The target was a bacterial NIPSNAP domain-containing protein.

Target sequence: MTEPVRISGADVAPEQQAVRYELAILSFQLLDGPKAAEGVLPWVEGHGELLGCWQTENGPLGRLVVLRGFENQQALDEERMRARRSRKPFGGDYLTDLSLRSFAPFPFVPPVRPGKYGSVYEIRDYHLRPGGLTATIGGWREALPARHVLDPLTVVMYALDGPDRIIQIWPFASLDERLAIRRDLYAKGMWPPPGAPEEILDADSIIALPTEFSPLA

Starting minibinder sequence: MSLPRQLRKALKKFKEASAKAYAEFMAFLDEKEKEYKEAGDKENLELVREIKMDMYTAFLALMKAVMYQENDLRQAIEAEKAAGGGDDED

The predicted pose of the binder on its target:
């Protein structure tokens, strides 16, 4: 016996599904929000599946977050090259910055399905210790079903490039409900996932509202 | 009580029962996984793991469907309140 570690379950391998996600973050001057919104649909039409589009309400302002799904890595790579070759991705003229990041879902998370799940979304972004991903996925596998009964997840996904990182997207009916649910989860010991907090170096949270055209609303 | 309110109440009961049944089945599968892993029974170990993954993912999808319906019913109840006809029993 090499080490009796008090984490539940075994580490979980990251790759199980073919589907890939792009999370685009469009940054713009605060008054250019309508221009950013108008730029999304023409850019994404015919390219992957638009799953969600949110405008930040709390956290860094002047941003849209755009989630697209792709059948596989090749399809995502081809789309990234389309963006790299374009002078005006997302309509471009209003952008002060554009972040395009590639993700794969945790292996046990079902594919994202559009629908009306809540009027307020939280997007959490965790930077992990190098090598911390498998323990993080394992802790989530153990903890997620119980939380998912009370507070269903849209997606949790890990970065395919750059430092180890996870993105989690959660719908809520309201911020008051979010607060109540999260307090209840922690009081009952249902969250956080075992072993996962030890892997987190930095954590950000954004509250964002779906645009009128967002498939996830 | 209006139909949307009746459905919300029934859906809550369905959600709770489903979560309990899922937890019990997964506990059984956890025991079998341990048993076959310790015995070196690769065929049955793989069968158990496949069922666990399928049922885990299906359960997450079921809870998302429940959330979708809960949100739809919430909107219907709010529409009843705006029209002045809703029964406020929640």
């Amino acid at each position: 016996m090499t080490e009796p570690v008090r984490i539940s379950g075994a580490d979980v391998a990251p790759e199980q599904q073919a589907v890939r996600y792009e999370l685009a973050i469009l940054s713009f001057q605060l008054l250019d929000g309508p221009k950013a919104a108008e730029g999304v649909l023409p850019w994404v039409e015919g390219h992957g599946e638009l799953l969600g589009c949110w405008q930040t309400e709390n956290g860094p302002l002047g941003r849209l977050v755009v989630l697209r799904g792709f059948e596989n890595q090749q399809a995502l790579d081809e789309e990234r090259m389309r963006a790299r070759r374009s002078r005006k991705p997302f309509g471009g003229d209003y952008l002060t910055d554009l972040s395009l990041r590639s993700f794969a879902p945790f292996p046990f998370v079902p594919p994202v399905r559009p629908g009306k799940y809540g009027s307020v979304y939280e997007i959490r972004d965790y930077h992990l210790r190098p090598g911390g991903l498998t323990a993080t996925i394992g802790g989530w596998r153990e903890a997620l079903p119980a939380r998912h009964v009370l507070d269903p997840l849209t997606v949790v996904m890990y970065a395919l490039d750059g430092p180890d990182r996870i993105i989690q997207i959660w719908p809520f009916a309201s911020l008051d409900e979010r607060l109540a649910i999260r307090r209840d989860l922690y009081a009952k010991g249902m969250w956080p996932p075992p072993g996962a907090p030890e892997e987190i170096l930095d954590a950000d949270s954004i509250i964002a509202l779906p645009t009128e055209f967002s498939p996830l609303a | 009580m209006s139909l949307p309110r009746q459905l919300r109440k029934a859906l809550k009961k369905f959600k709770e029962a489903s979560a309990k049944a899922y937890a019990e089945f997964m506990a059984f599968l956890d025991e079998k996984e341990k048993e076959y892993k310790e015995a070196g029974d690769k065929e049955n170990l793989e069968l158990v793991r496949e069922i666990k993954m399928d049922m885990y993912t299906a359960f997450l999808a079921l809870m998302k469907a429940v959330m979708y319906q809960e949100n739809d019913l919430r909107q219907a109840i709010e529409a009843e309140k705006a029209a002045g006809g809703g029964d406020d029993e929640d």

All structures and changes in binding described here were predictions, not measurements.

## Step 1: Positions 60 and 67

Mutating the binder's leucine 60 to asparagine and methionine 67 to isoleucine made predicted binding far weaker than in the starting design, which remained the reference. Both positions lay on the binder's second helix. Leu60 had rested against target Pro110, Leu144 and His148, and Met67 against target Tyr117, Pro152 and Pro171. The variant could not be placed reliably. A polar amide probably suited the largely nonpolar patch poorly, although either mutation could have been responsible.

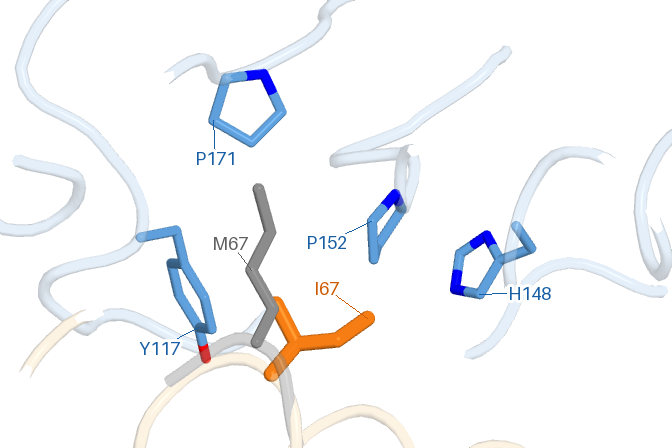
Methionine 67 to isoleucine, overlaid on the reference pose, with the old side chain gray, the new one orange, and target Tyr117, His148, Pro152 and Pro171 blue. Dashes in these pictures mark polar contacts in a single prediction; the discussion ignores those that don't recur across predictions.

## Step 2: Positions 57 and 74

Threonine 57 to aspartate with arginine 74 to lysine was computed to bind far worse than the reference. Binder Thr57 had hydrogen-bonded to the backbone of target Phe108 and touched Pro110, while binder Arg74 had met target Ala173. Charged aspartate cannot donate a hydrogen bond as threonine does, but without a dependable model of the complex the cause remained open.

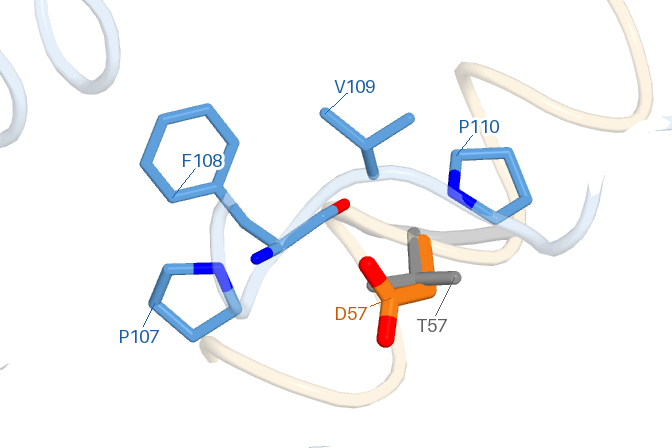
Threonine 57 to aspartate, overlaid on the reference pose beside target Phe108 and Pro110.

## Step 3: Positions 60 and 74

When leucine 60 was mutated to isoleucine and arginine 74 to lysine, the binder was predicted to bind far worse. No clear binding geometry emerged. Isoleucine branches nearer the backbone and may have fitted less well among target Pro110, Leu144 and His148, though its effect could not be separated from the lysine's.

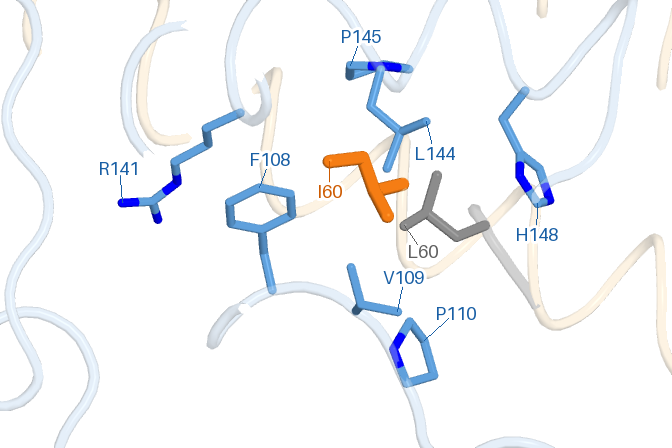
Leucine 60 to isoleucine near target Pro110, Leu144 and His148.

## Step 4: Position 68

Tyrosine 68 to leucine, set against the reference, gave the variant the advantage in predicted binding. The smaller, aliphatic side chain touched the same target residues as the ring had, Gly115, Lys116 and Tyr117, so the contacts did not explain the gain. This variant became the reference.

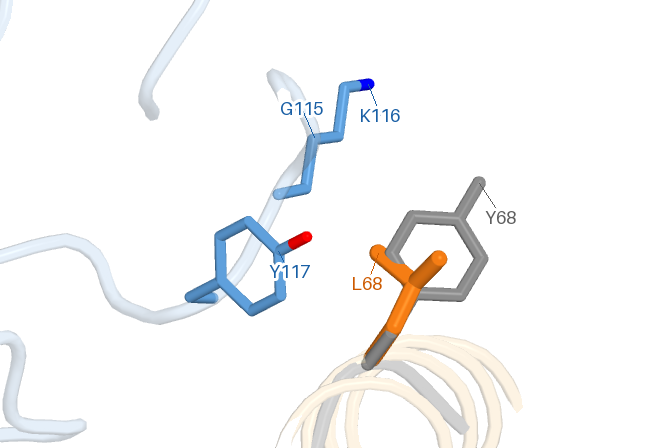
Tyrosine 68 to leucine beside target Gly115, Lys116 and Tyr117.

## Step 5: Position 64

In silico, lysine 64 to phenylalanine lowered affinity sharply. Binder Lys64 had lain against target Tyr117, His148, Pro152 and Leu153, hydrogen-bonding to the Leu153 backbone. The ring reached target Thr154 but gave up that bond and the Pro152 contact, and binder Thr57 parted from target Pro110. These losses apparently outweighed the new packing in this pose.

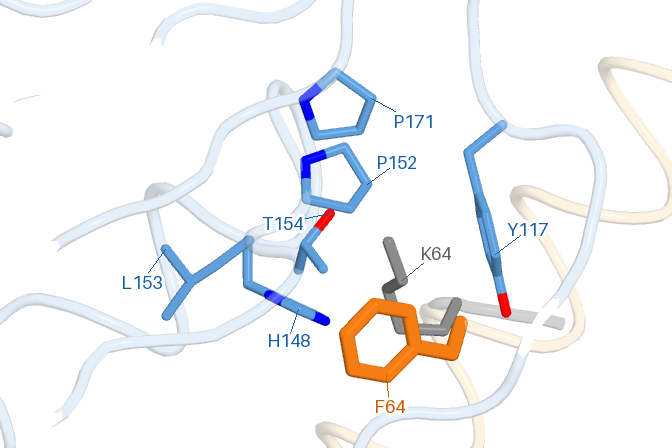
Lysine 64 to phenylalanine among target Tyr117, His148, Leu153 and Thr154.

## Step 6: Positions 64 and 74

Lysine 64 to phenylalanine together with arginine 74 to lysine made predicted binding much weaker. Phenylalanine again could not supply the side-chain hydrogen bond to target Leu153, and the modelled complex was too uncertain to reveal new contacts. The lysine at position 74 offered no rescue.

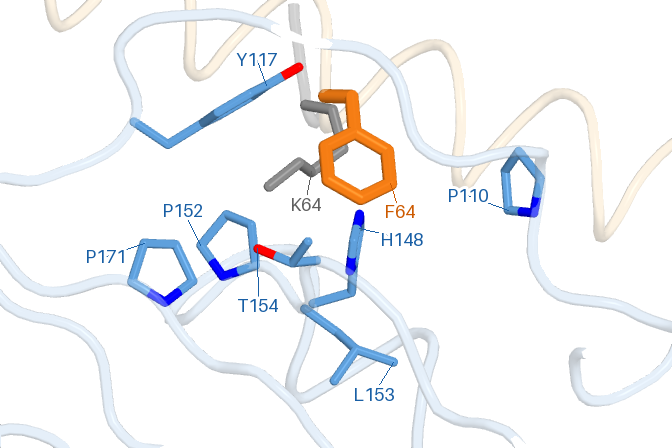
Lysine 64 to phenylalanine near target Pro110, Tyr117, His148 and Leu153.

## Step 7: Positions 57 and 64

Threonine 57 to aspartate with lysine 64 to phenylalanine was computed to bind better than the reference. The binder shifted: its Asp57 formed a salt bridge with target Arg141, and its Phe64 settled against target Pro110, His148 and Leu153. Binder Tyr22 and Phe59 gained contact with target Pro145. Binder Met53 and Tyr56 left target Phe108, and Tyr56 traded its hydrogen bond to the target's Arg141 backbone for contact with Glu142.

Phe64 alone had fared badly, so Asp57 made the difference in its presence. Yet Asp57 had also been part of a losing pair in step 2, suggesting that its benefit depended on the shifted pose. Both mutations joined Leu68 in the new reference.

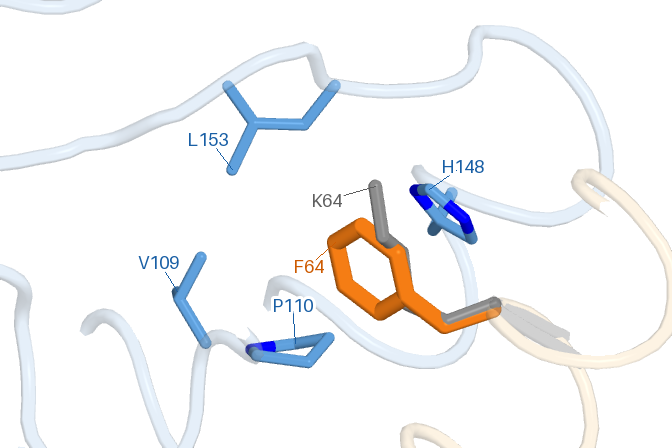
Lysine 64 to phenylalanine beside target Pro110, His148 and Leu153, with the earlier binder overlaid on the new pose.

## Step 8: Position 57

When aspartate 57 was mutated to arginine, the binder was expected to bind far worse. The salt bridge vanished, and the arginine instead touched target Phe108 and hydrogen-bonded to the Pro107 backbone. The pose moved, returning binder Met53 and Tyr56 to target Phe108. Reversing the charge had probably replaced attraction to target Arg141 with repulsion.

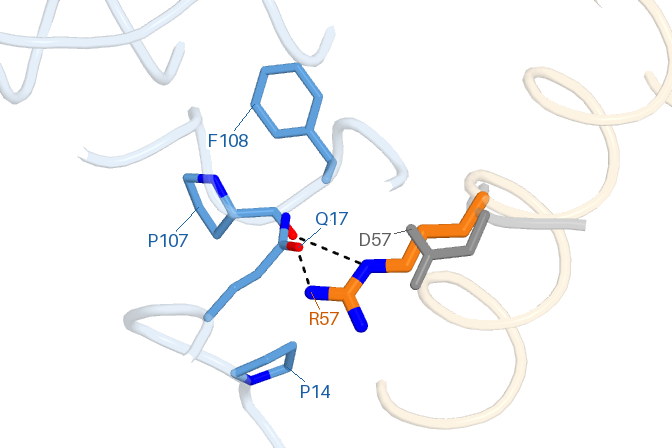
Aspartate 57 to arginine near target Pro107 and Phe108, with the earlier binder overlaid on the new pose.

## Step 9: Positions 57 and 60

Aspartate 57 to glycine plus leucine 60 to phenylalanine left the reference with a large predicted advantage. No trustworthy placement was found. Glycine removed the partner of target Arg141 and tends to destabilize helices, while phenylalanine may have crowded the leucine's site among target Phe108, Leu144, Pro145 and His148.

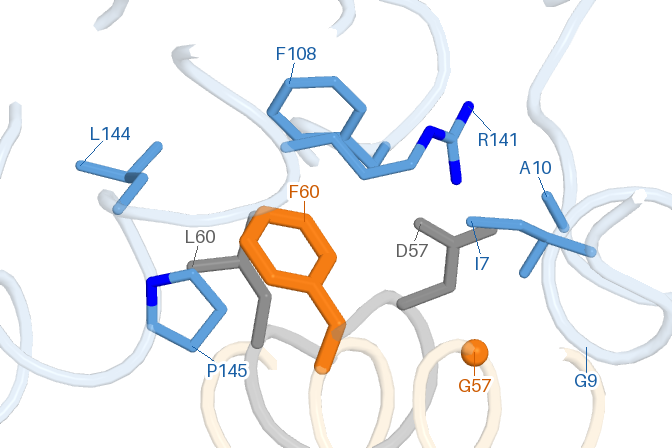
Leucine 60 to phenylalanine and aspartate 57 to glycine, with target Phe108, Arg141, Leu144 and Pro145.

## Step 10: Positions 56 and 59

In silico, tyrosine 56 to glutamate with phenylalanine 59 to leucine greatly reduced affinity. Binder Tyr56 had leaned on target Arg141 and Glu142, and binder Phe59 had spanned target Pro145 and Val149. Each replacement reached only Pro145. An acid near target Glu142, reduced nonpolar cover over Val149, or both could have explained the decline.

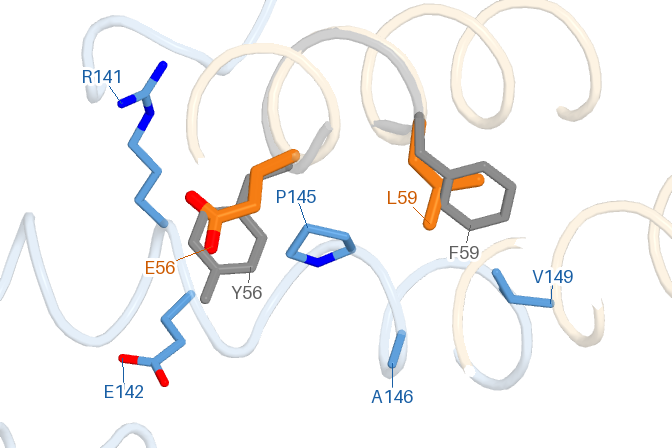
Tyrosine 56 to glutamate and phenylalanine 59 to leucine along target Arg141, Glu142, Pro145 and Val149.

## Step 11: Positions 68 and 74

Leucine 68 to tyrosine with arginine 74 to lysine made predicted binding stronger. In the reference, binder Leu68 now touched target Arg113. The restored tyrosine kept that contact and added a hydrogen bond to the backbone of target Pro111, while binder Asp72 gained a salt bridge with Arg113. Binder Lys74 bonded to the backbone of target Lys116, just as the arginine had.

The added polar contacts plausibly helped, although neither mutation was tested alone here. Position 68 had different neighbors than in step 4, which may explain why tyrosine now suited it. This variant became the reference.

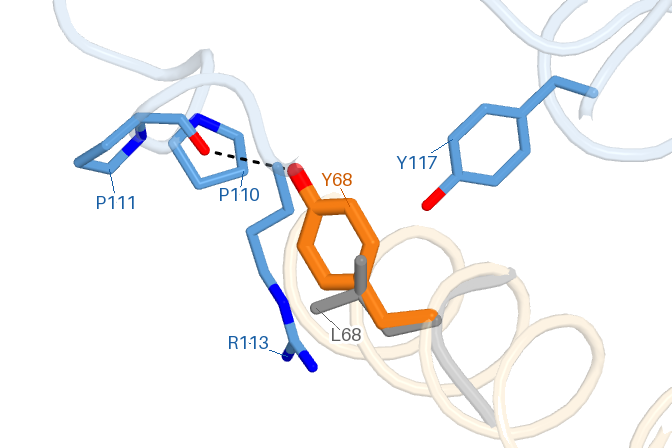
Leucine 68 to tyrosine beside target Pro110, Pro111, Arg113 and Tyr117.

## Step 12: Position 57

Aspartate 57 to phenylalanine was computed to bind far worse than the reference. The ring lay against target Pro14 and Phe108 instead of pairing with Arg141, and binder Tyr22 and Leu60 lost touch with target Pro145. Nonpolar contact apparently could not replace the salt bridge.

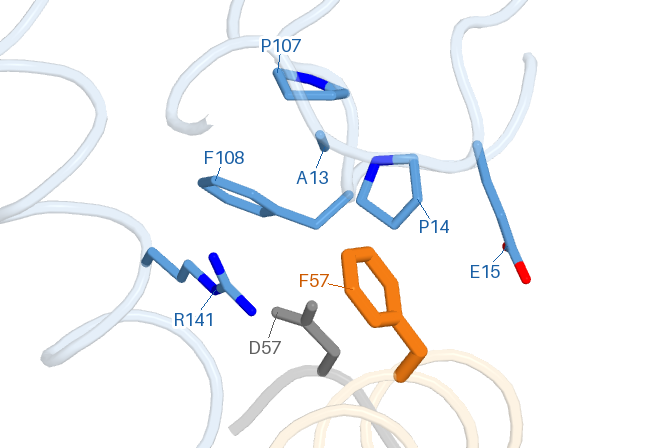
Aspartate 57 to phenylalanine near target Pro14, Phe108 and Arg141.

## Step 13: Position 56

When tyrosine 56 was mutated to alanine, the binder was predicted to bind about equally well. The tyrosine had rested on target Arg141 and Glu142, whereas alanine only grazed Arg141 and Pro145. The ring thus seemed dispensable, suggesting that step 10 had suffered from the added charge or the mutation at position 59. The reference kept Tyr56.

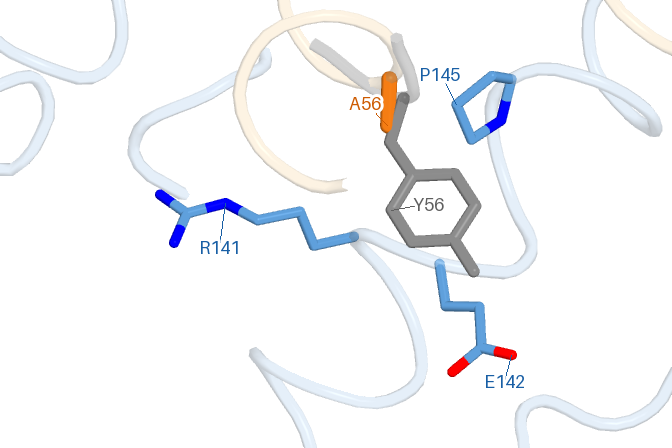
Tyrosine 56 to alanine beside target Arg141, Glu142 and Pro145.

## Step 14: Positions 15 and 68

Lysine 15 to valine plus tyrosine 68 to tryptophan roughly tied with the reference in predicted binding. On the binder's first helix, the short valine only brushed target Val149, against which the lysine had lain. Tryptophan lost the hydrogen bond to target Pro111 but kept Arg113 and added Pro110, so its broader ring may have compensated. Neither mutation was retained.

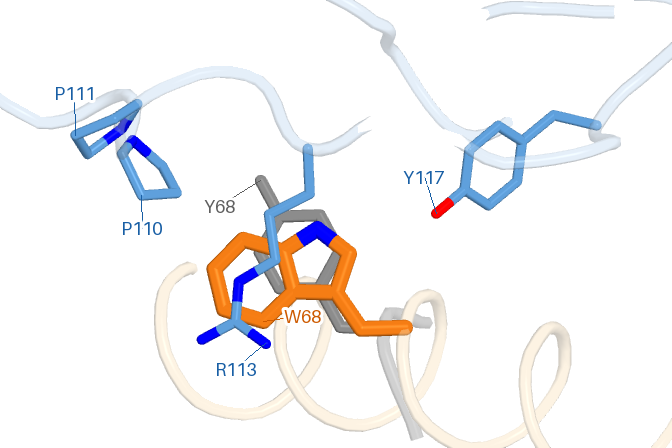
Tyrosine 68 to tryptophan beside target Pro110, Pro111 and Arg113.

## Step 15: Positions 68 and 71

In silico, tyrosine 68 to methionine with asparagine 71 to glutamate lowered affinity steeply. Binder Tyr68 had engaged target Pro111 and Arg113, while binder Asn71 had touched target Gly115 and Tyr117 and hydrogen-bonded to the Lys116 backbone. Neither replacement held a lasting contact, the pose shifted, and binder Lys74 lost its own hydrogen bond. Together, the mutations seemed to release this stretch of target loop.

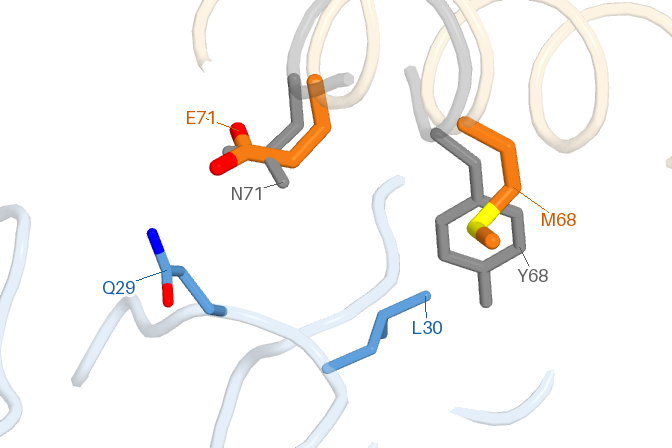
Asparagine 71 to glutamate and tyrosine 68 to methionine, with target Gln29 and Leu30 and the earlier binder overlaid on the new pose.

## Step 16: Position 78

Glutamate 78 to tryptophan made no appreciable difference to predicted binding. The glutamate, farther along the binder's second helix, had made no persistent contact, whereas tryptophan reached target Lys116. Extra contact at the edge of the interface apparently added little, and the reference stood.

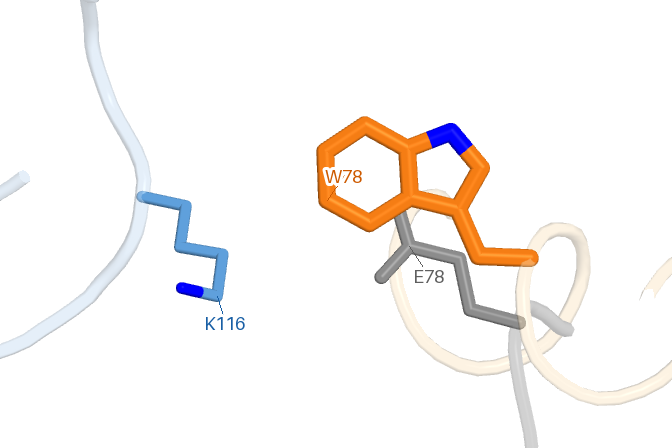
Glutamate 78 to tryptophan beside target Lys116.

## The resulting design

The best design was the reference established in step 11. It differed from the start by threonine 57 to aspartate, lysine 64 to phenylalanine and arginine 74 to lysine. It was predicted to bind far better, with a confidently modelled interface.

Final sequence: MSLPRQLRKALKKFKEASAKAYAEFMAFLDEKEKEYKEAGDKENLELVREIKMDMYDAFLALMFAVMYQENDLKQAIEAEKAAGGGDDED

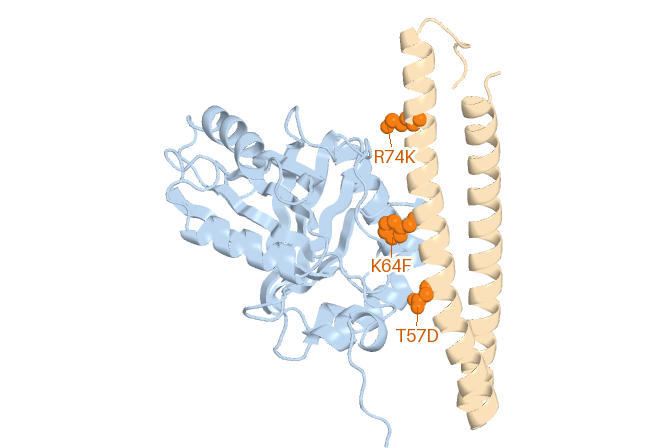
The final complex, with the target pale blue, the binder pale orange and the side chains that differ from the start as orange spheres.

The predictions favored a binder with a nonpolar center flanked by polar anchors. At the center, binder Phe59, Leu60, Met63, Phe64 and Met67 covered the target helix around Pro145, His148 and Val149 and the neighboring loops. On one side, aspartate at binder position 57 paired with target Arg141, and Phe64 was favored only in its company. On the other, binder Tyr68, Asn71 and Lys74 hydrogen-bonded to the target backbone at Pro111 and Lys116, and binder Asp72 paired with target Arg113. In this pose, an aromatic side chain appeared to suit position 68.

The binder tolerated alanine at 56, tryptophan at 78, and valine at 15 alongside tryptophan at 68, all without predicted gain. The predictions argued most directly against a basic or aromatic residue at 57. They also disfavored replacing Leu60, shrinking Phe59, and placing glutamate at 56 or 71 or methionine at 68, although these cautions rested only on paired mutations.